# Nanobody mutations against a Corynebacterium DUF2190 domain-containing protein

Target: MHYTNQAKDLFNPGTDLTAAASAPVAGKTFVTISGAPTRGLFQVATATPGTTALGVAKYDAATGDLVGIARGHRIITVTAGEALPAGTTVQVGTNGQAVALTDGTPVGITMDTAAAGTDCYIALR

Starting nanobody, numbered sequentially: QVQLQESGGGLVQAGGSLRLSCAASGSISGILAITWYRQAPGKQREWVATMSYLDRTNYASSVEGRFTLSRDNAKNTVYLQMNSLKPEDTAVYYCNLWTLYGDYWGQGTQVTVSS

The predicted pose of the binder on its target:
Amino acid sequence: MHYTNQAKDLFNPGTDLTAAASAPVAGKTFVTISGAPTRGLFQVATATPGTTALGVAKYDAATGDLVGIARGHRIITVTAGEALPAGTTVQVGTNGQAVALTDGTPVGITMDTAAAGTDCYIALR
Amino acid sequence: QVQLQESGGGLVQAGGSLRLSCAASGSISGILAITWYRQAPGKQREWVATMSYLDRTNYASSVEGRFTLSRDNAKNTVYLQMNSLKPEDTAVYYCNLWTLYGDYWGQGTQVTVSS
Repeated sequence: MHYTNQAKDLFNPGTDLTAAASAPVAGKTFVTISGAPTRGLFQVATATPGTTALGVAKYDAATGDLVGIARGHRIITVTAGEALPAGTTVQVGTNGQAVALTDGTPVGITMDTAAAGTDCYIALR
Repeated sequence: QVQLQESGGGLVQAGGSLRLSCAASGSISGILAITWYRQAPGKQREWVATMSYLDRTNYASSVEGRFTLSRDNAKNTVYLQMNSLKPEDTAVYYCNLWTLYGDYWGQGTQVTVSS
């Protein structure tokens, strides 16, 4: 199976989790726990703006599919929900995309500059 | 190991100012950000302000315009200048150093703002 919309690692300590998508999930977006584990798998969905995240989906997943989740202390591409200069602390934005931190929970920091809608290398918290 | 020590807390009247310090000791690599949090009695700890590894600063909306981060690289210290203090700012203030390899926390410093 070919994965679509794959995130690229810049720094990967090898600590991915496998989860089941409870709703469609886009690669390179923040995800969170959406339900109790089923058959030993966490259930995940796109994270809500401003909230904490379990991590970043490594590729697109349809409802019921397995999805790899990139976890903290890792630098991986995340879709920028707005223009993000390097060194910007981010929170979850709309559709699980990264936006500049305002009053939400910090979930990472940009390691590169990215235009809105493009991939941004982000160190995950 | 890395140790963080907060200082500069105390009792101040509403409208007053305090400067908190967060001094780091030990060898540190992979620094991503230095962040201040606060926790009032009976409440969850909340994010206050952060300074990134490129000196970009972000502030919670409740403190923006009143609080300012700065640092002194010679002293390995970050400062939180708190102006126009309100009773709602009363809390224990914690410094957090976030690195690629882990987080470090200070023990906190009490700030009390009387009305």

All structures and binding effects here are predicted, not measured.

## Round 1

Problem: The binder's CDR2 residue Y53 contacts target G87, I109 and M111 and hydrogen-bonds to the T110 backbone. Its CDR3 residue G102 grazes target H73. Which way, if any, do Y to S at position 53 and G to Q at position 102 move binding?

Solution: Sharply downward, by prediction, with no reliable placement on the target. Losing the ring may be responsible, but neither mutation is isolated.

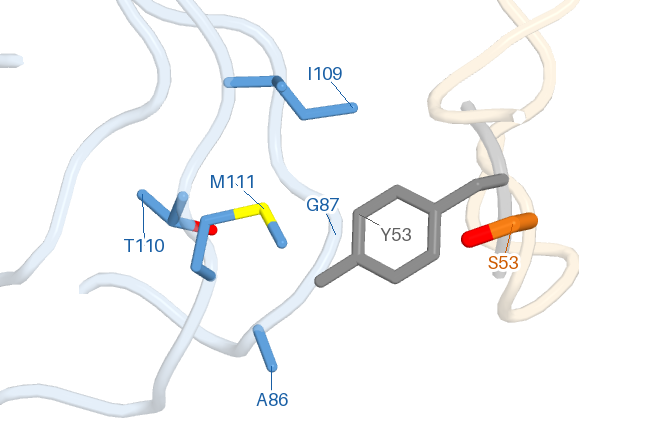
Y to S at position 53 near target G87, I109 and M111, with the old side chain gray, the new orange and the target blue. These views use one predicted model apiece and draw its polar contacts as dashes; some don't hold up in repeat predictions, and the text doesn't count them.

## Round 2

Problem: In CDR2, binder S52 and N58 hydrogen-bond to the backbone of target G87 and L101, respectively. After S to L at position 52 and N to D at position 58, how well does it bind?

Solution: Far less well, the prediction says, and its position is uncertain. Neither new side chain normally donates a hydrogen bond, which may explain this.

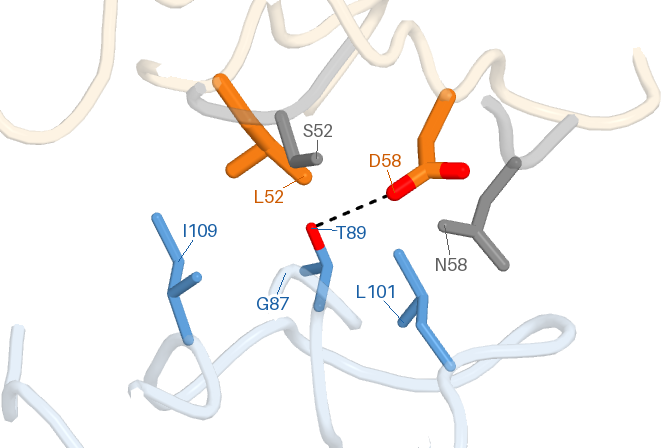
S to L at position 52 and N to D at position 58, near target G87 and L101.

## Round 3

Problem: Binder Y53 lies against target I109 and M111. Does Y to R at position 53 weaken or strengthen the association?

Solution: It greatly weakens the predicted association, leaving no trustworthy arrangement. A flexible, charged side chain probably suits this hydrophobic patch poorly.

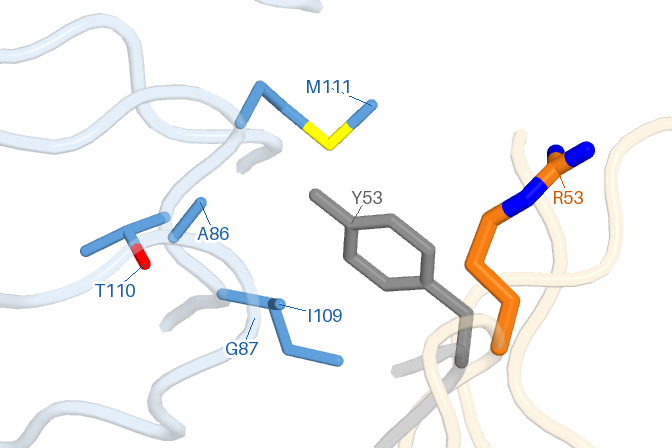
Y to R at position 53, near target I109 and M111.

## Round 4

Problem: Binder L54 (CDR2) touches target A86 and G87, and binder L100 (CDR3) touches target I75. In which direction do L to F at position 54 and L to T at position 100 push binding?

Solution: Steeply downward in the model, with no dependable fit. Crowding at 54 or lost hydrophobic contact at 100 could be responsible.

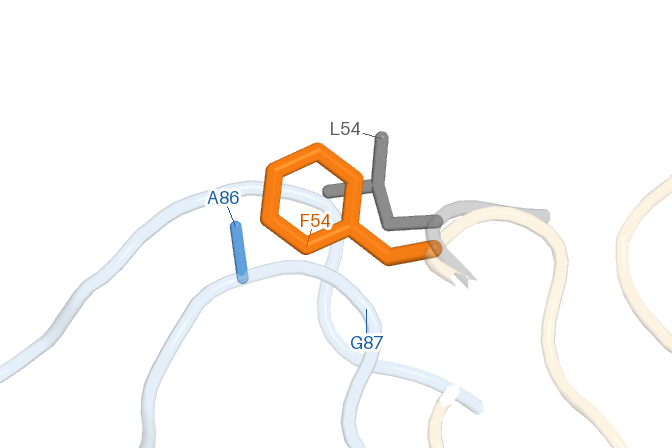
L to F at position 54, near target A86 and G87.

## Round 5

Problem: Binder R56 (CDR2) contacts target P85 and G87 and hydrogen-bonds to the A86 backbone. Would you expect R to H at position 56 to loosen the hold?

Solution: No, the predicted hold is about unchanged. Histidine bonds to the target's G87 backbone instead, perhaps compensating, and binder T99 gains a backbone hydrogen bond to target H73. The mutation is not kept.

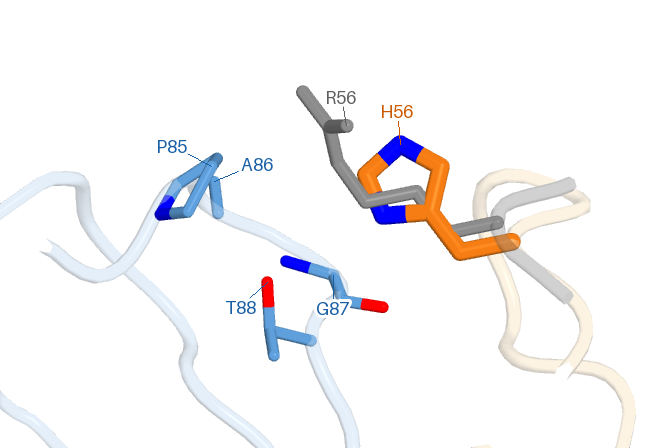
R to H at position 56, near target P85, A86 and G87.

## Round 6

Problem: Binder S52 and Y53 both touch target G87 and I109. Which way, if any, do S to L at position 52 and Y to W at position 53 move binding?

Solution: Far downward, by prediction, with no credible placement. L52 also appears in round 2, making it the suspect, though it is never tested alone.

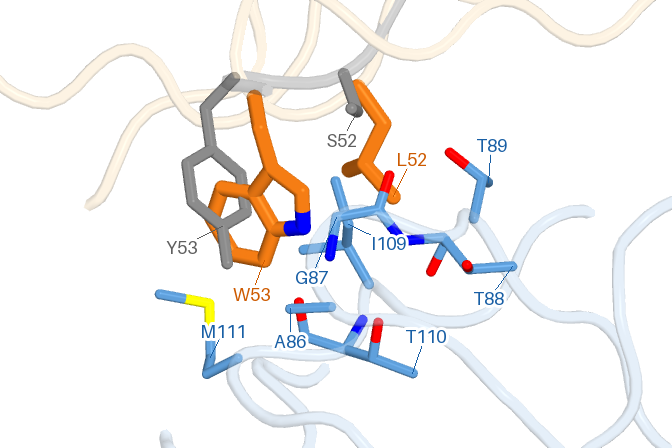
S to L at position 52 and Y to W at position 53, laid onto the earlier pose near target G87 and I109.

## Round 7

Problem: Binder L54 rests against target A86 and G87. After L to A at position 54, how well does it bind?

Solution: Better, by prediction, making this the running best. Alanine only brushes those residues, while binder framework W47 gains a hydrogen bond to the target's G104 backbone. Less bulk may let the binder settle more comfortably.

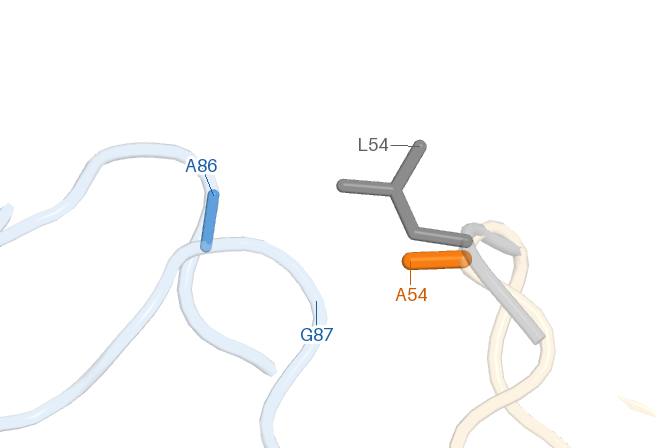
L to A at position 54, near target A86 and G87.

## Round 8

Problem: Binder L100 contacts target I75, while binder D103 (CDR3) now only skims target H73 and R125. Do L to Q at position 100 and D to W at position 103 weaken or strengthen the association?

Solution: They weaken it severely in the model, and placement is unreliable. Losing either a hydrophobic contact or a negative charge near target R125 could explain this.

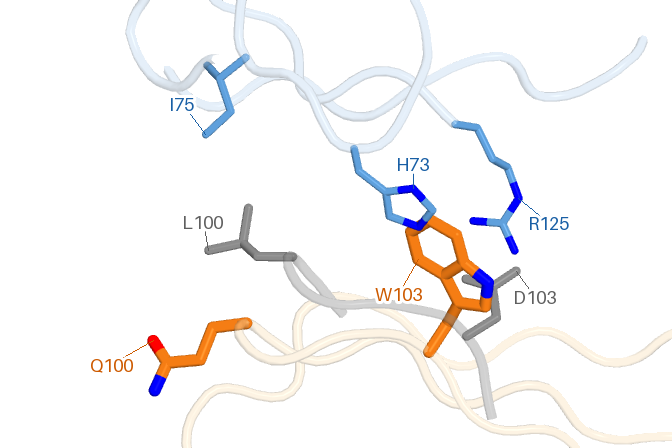
L to Q at position 100 and D to W at position 103, laid onto the earlier pose near target I75 and R125.

## Round 9

Problem: Binder T50 (CDR2) grazes target T89 and L101, and binder W98 (CDR3) covers target G108, I109 and A123 through R125. In which direction do T to P at position 50 and W to D at position 98 push binding?

Solution: Sharply downward, by prediction, with no convincing arrangement. Aspartate removes a broad ring, and proline may distort the binder's strand.

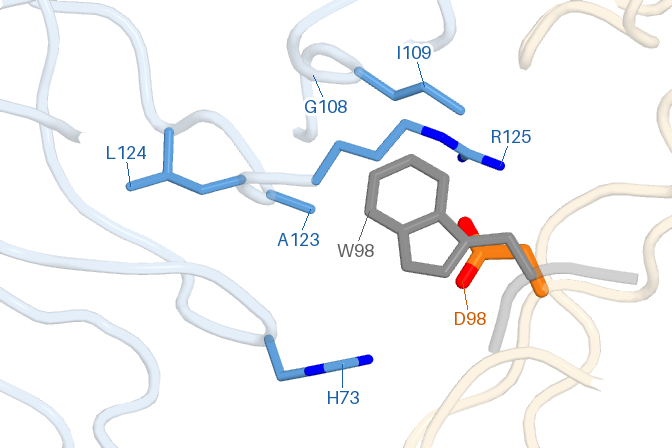
W to D at position 98, laid onto the earlier pose near target I109, A123 and R125.

## Round 10

Problem: Binder T50 makes scant contact with target T89 and L101. Would you expect T to R at position 50 to loosen the hold?

Solution: Yes, the predicted hold loosens greatly. Arginine reaches target T89 and P106 but lies near target R125, so the positive charges probably repel.

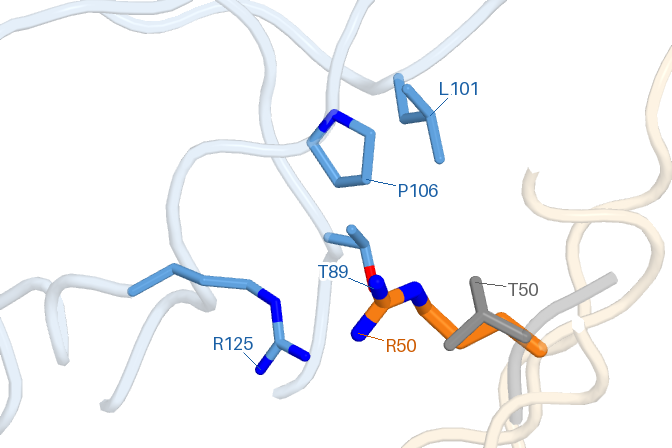
T to R at position 50, near target T89, P106 and R125.

## Round 11

Problem: Binder I31 (CDR1) has no consistent target contact, and binder G102 grazes target H73. Which way, if any, do I to F at position 31 and G to A at position 102 move binding?

Solution: Upward, by prediction, and both join the running best. Neither gains contacts itself. Elsewhere, binder S52, S61 and L100 gain contacts with target I109, D103 and F11, respectively, while binder L32, Y37 and W98 each lose one. The contacts offer no clear explanation.

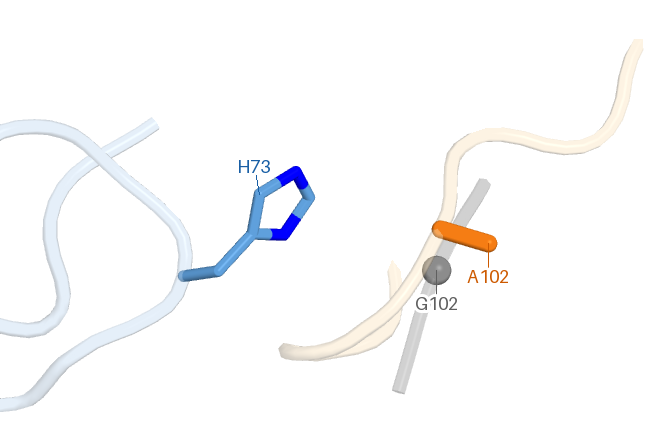
G to A at position 102, near target H73.

## Round 12

Problem: Binder T50 skims target T89 and L101, while binder Y53 contacts target G87, I109 and M111. After T to I at position 50 and Y to W at position 53, how well does it bind?

Solution: Better in the model, so both enter the running best. Isoleucine meets target P106, and tryptophan covers target A86, G87 and M111 while keeping the T110 backbone bond. Either may improve hydrophobic contact.

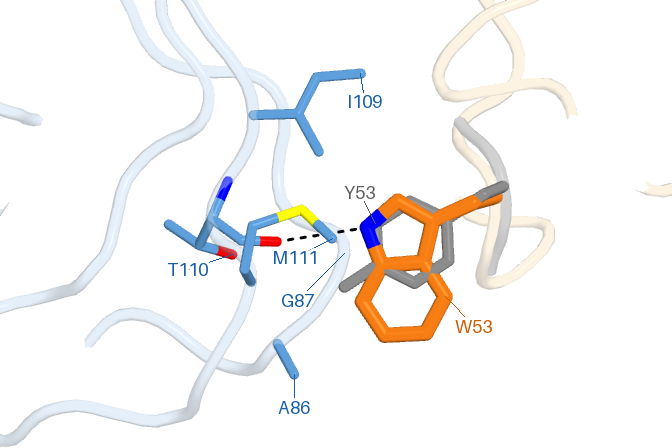
Y to W at position 53, near target A86, G87 and M111.

## Round 13

Problem: Binder N96 (CDR3) hydrogen-bonds to target R125. Does N to A at position 96 weaken or strengthen the association?

Solution: It greatly weakens the predicted association. Alanine makes no lasting contact, binder W98 trades target A123 and L124 for P106, and binder L100 loses target R74. The hydrogen bond probably helps position CDR3.

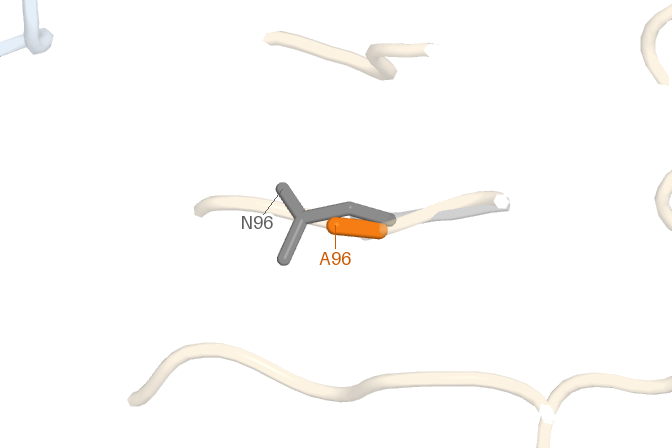
N to A at position 96, with the old binder laid onto the new pose and no target residue close enough to draw.

## Round 14

Problem: Binder W98 spans target I109 and A123 through R125, and binder L100 touches target F11 and H73 through I75. In which direction do W to S at position 98 and L to F at position 100 push binding?

Solution: Steeply downward, by prediction, with placement in doubt. As in round 9, losing tryptophan is a plausible but unisolated cause.

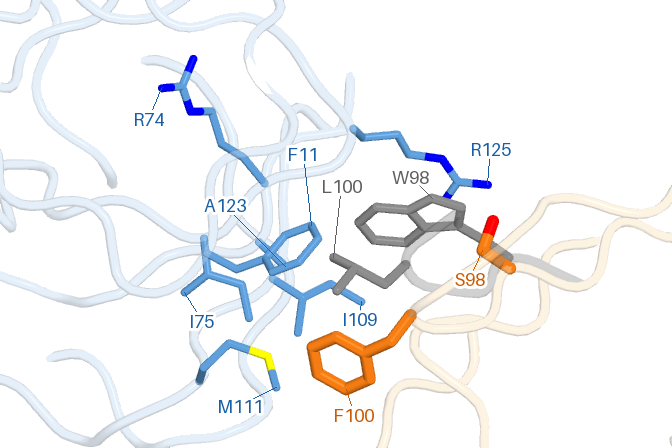
W to S at position 98 and L to F at position 100, laid onto the earlier pose near target F11, I75 and I109.

## Round 15

Problem: Binder W53 covers target A86, G87 and M111, and binder R56 bonds to the target's A86 backbone. Would you expect W to Y at position 53 and R to I at position 56 to loosen the hold?

Solution: No, the predicted hold is about the same, and neither is kept. Tyrosine regains target I109 and a G87 backbone bond, while isoleucine touches only target G87. Either ring seems acceptable at 53.

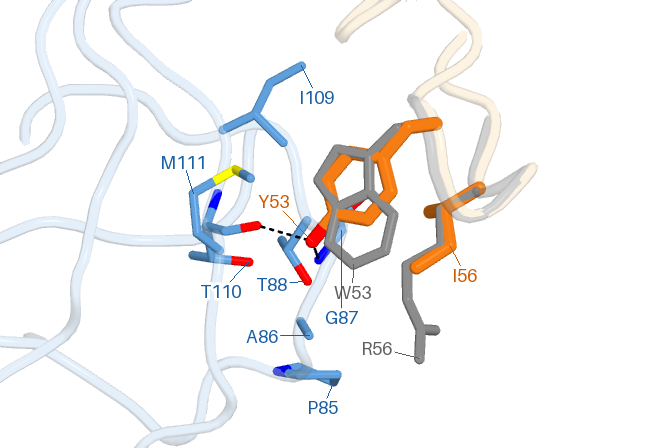
W to Y at position 53 and R to I at position 56, near target A86, G87 and M111.

## Round 16

Problem: Binder S52 bonds to the target's G87 backbone, and binder L100 touches target F11 and H73 through I75. Which way, if any, do S to E at position 52 and L to N at position 100 move binding?

Solution: Far downward, by prediction. Glutamate hydrogen-bonds to target T89 instead, asparagine retains only target H73, and binder N58 loses its bond to target L101. Burying a charge or shedding hydrophobic contact may outweigh the new bonds.

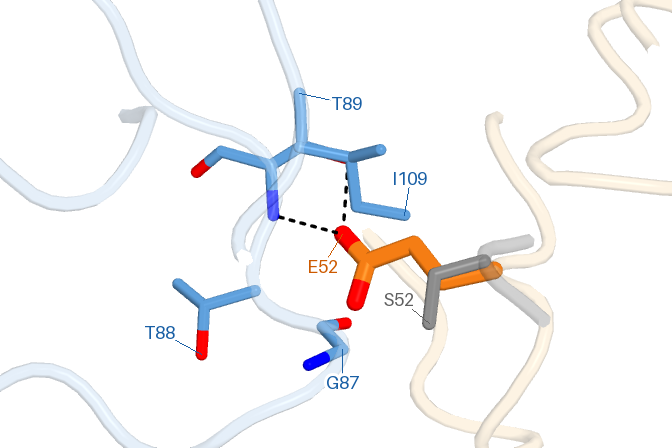
S to E at position 52, near target G87, T89 and I109.

## What this target wants

The overall best, from round 12, carries F31, I50, W53, A54 and A102. It is predicted to bind far better than the starting nanobody, with a confidently modelled interface.

Final sequence: QVQLQESGGGLVQAGGSLRLSCAASGSISGFLAITWYRQAPGKQREWVAIMSWADRTNYASSVEGRFTLSRDNAKNTVYLQMNSLKPEDTAVYYCNLWTLYADYWGQGTQVTVSS

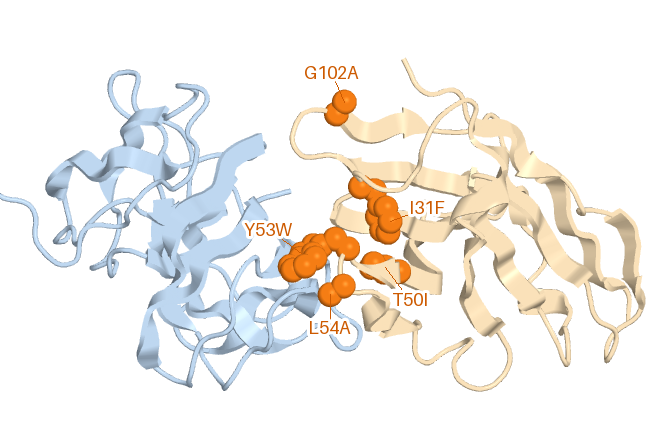
The final complex, with the target pale blue, the binder pale orange and the mutated side chains as orange spheres.

The predictions favor an aromatic ring at binder position 53 against target M111, a small side chain at 54, an uncharged one at 50, and asparagine at 96 to bond with target R125. Position 56 is more forgiving.

On evidence from paired mutations only, they also favor keeping the binder's small, polar S52, hydrogen-bonding N58, broad W98, hydrophobic L100 and acidic D103, which forms a salt bridge with target R125 in the final model. Binder framework residues W47 and S61 add contacts with the target loop from L101 to P106.

The predictions argue against arginine at binder position 50 or 53, removing the hydrogen bond at 96 and, less certainly, adding bulk at 52 or 54.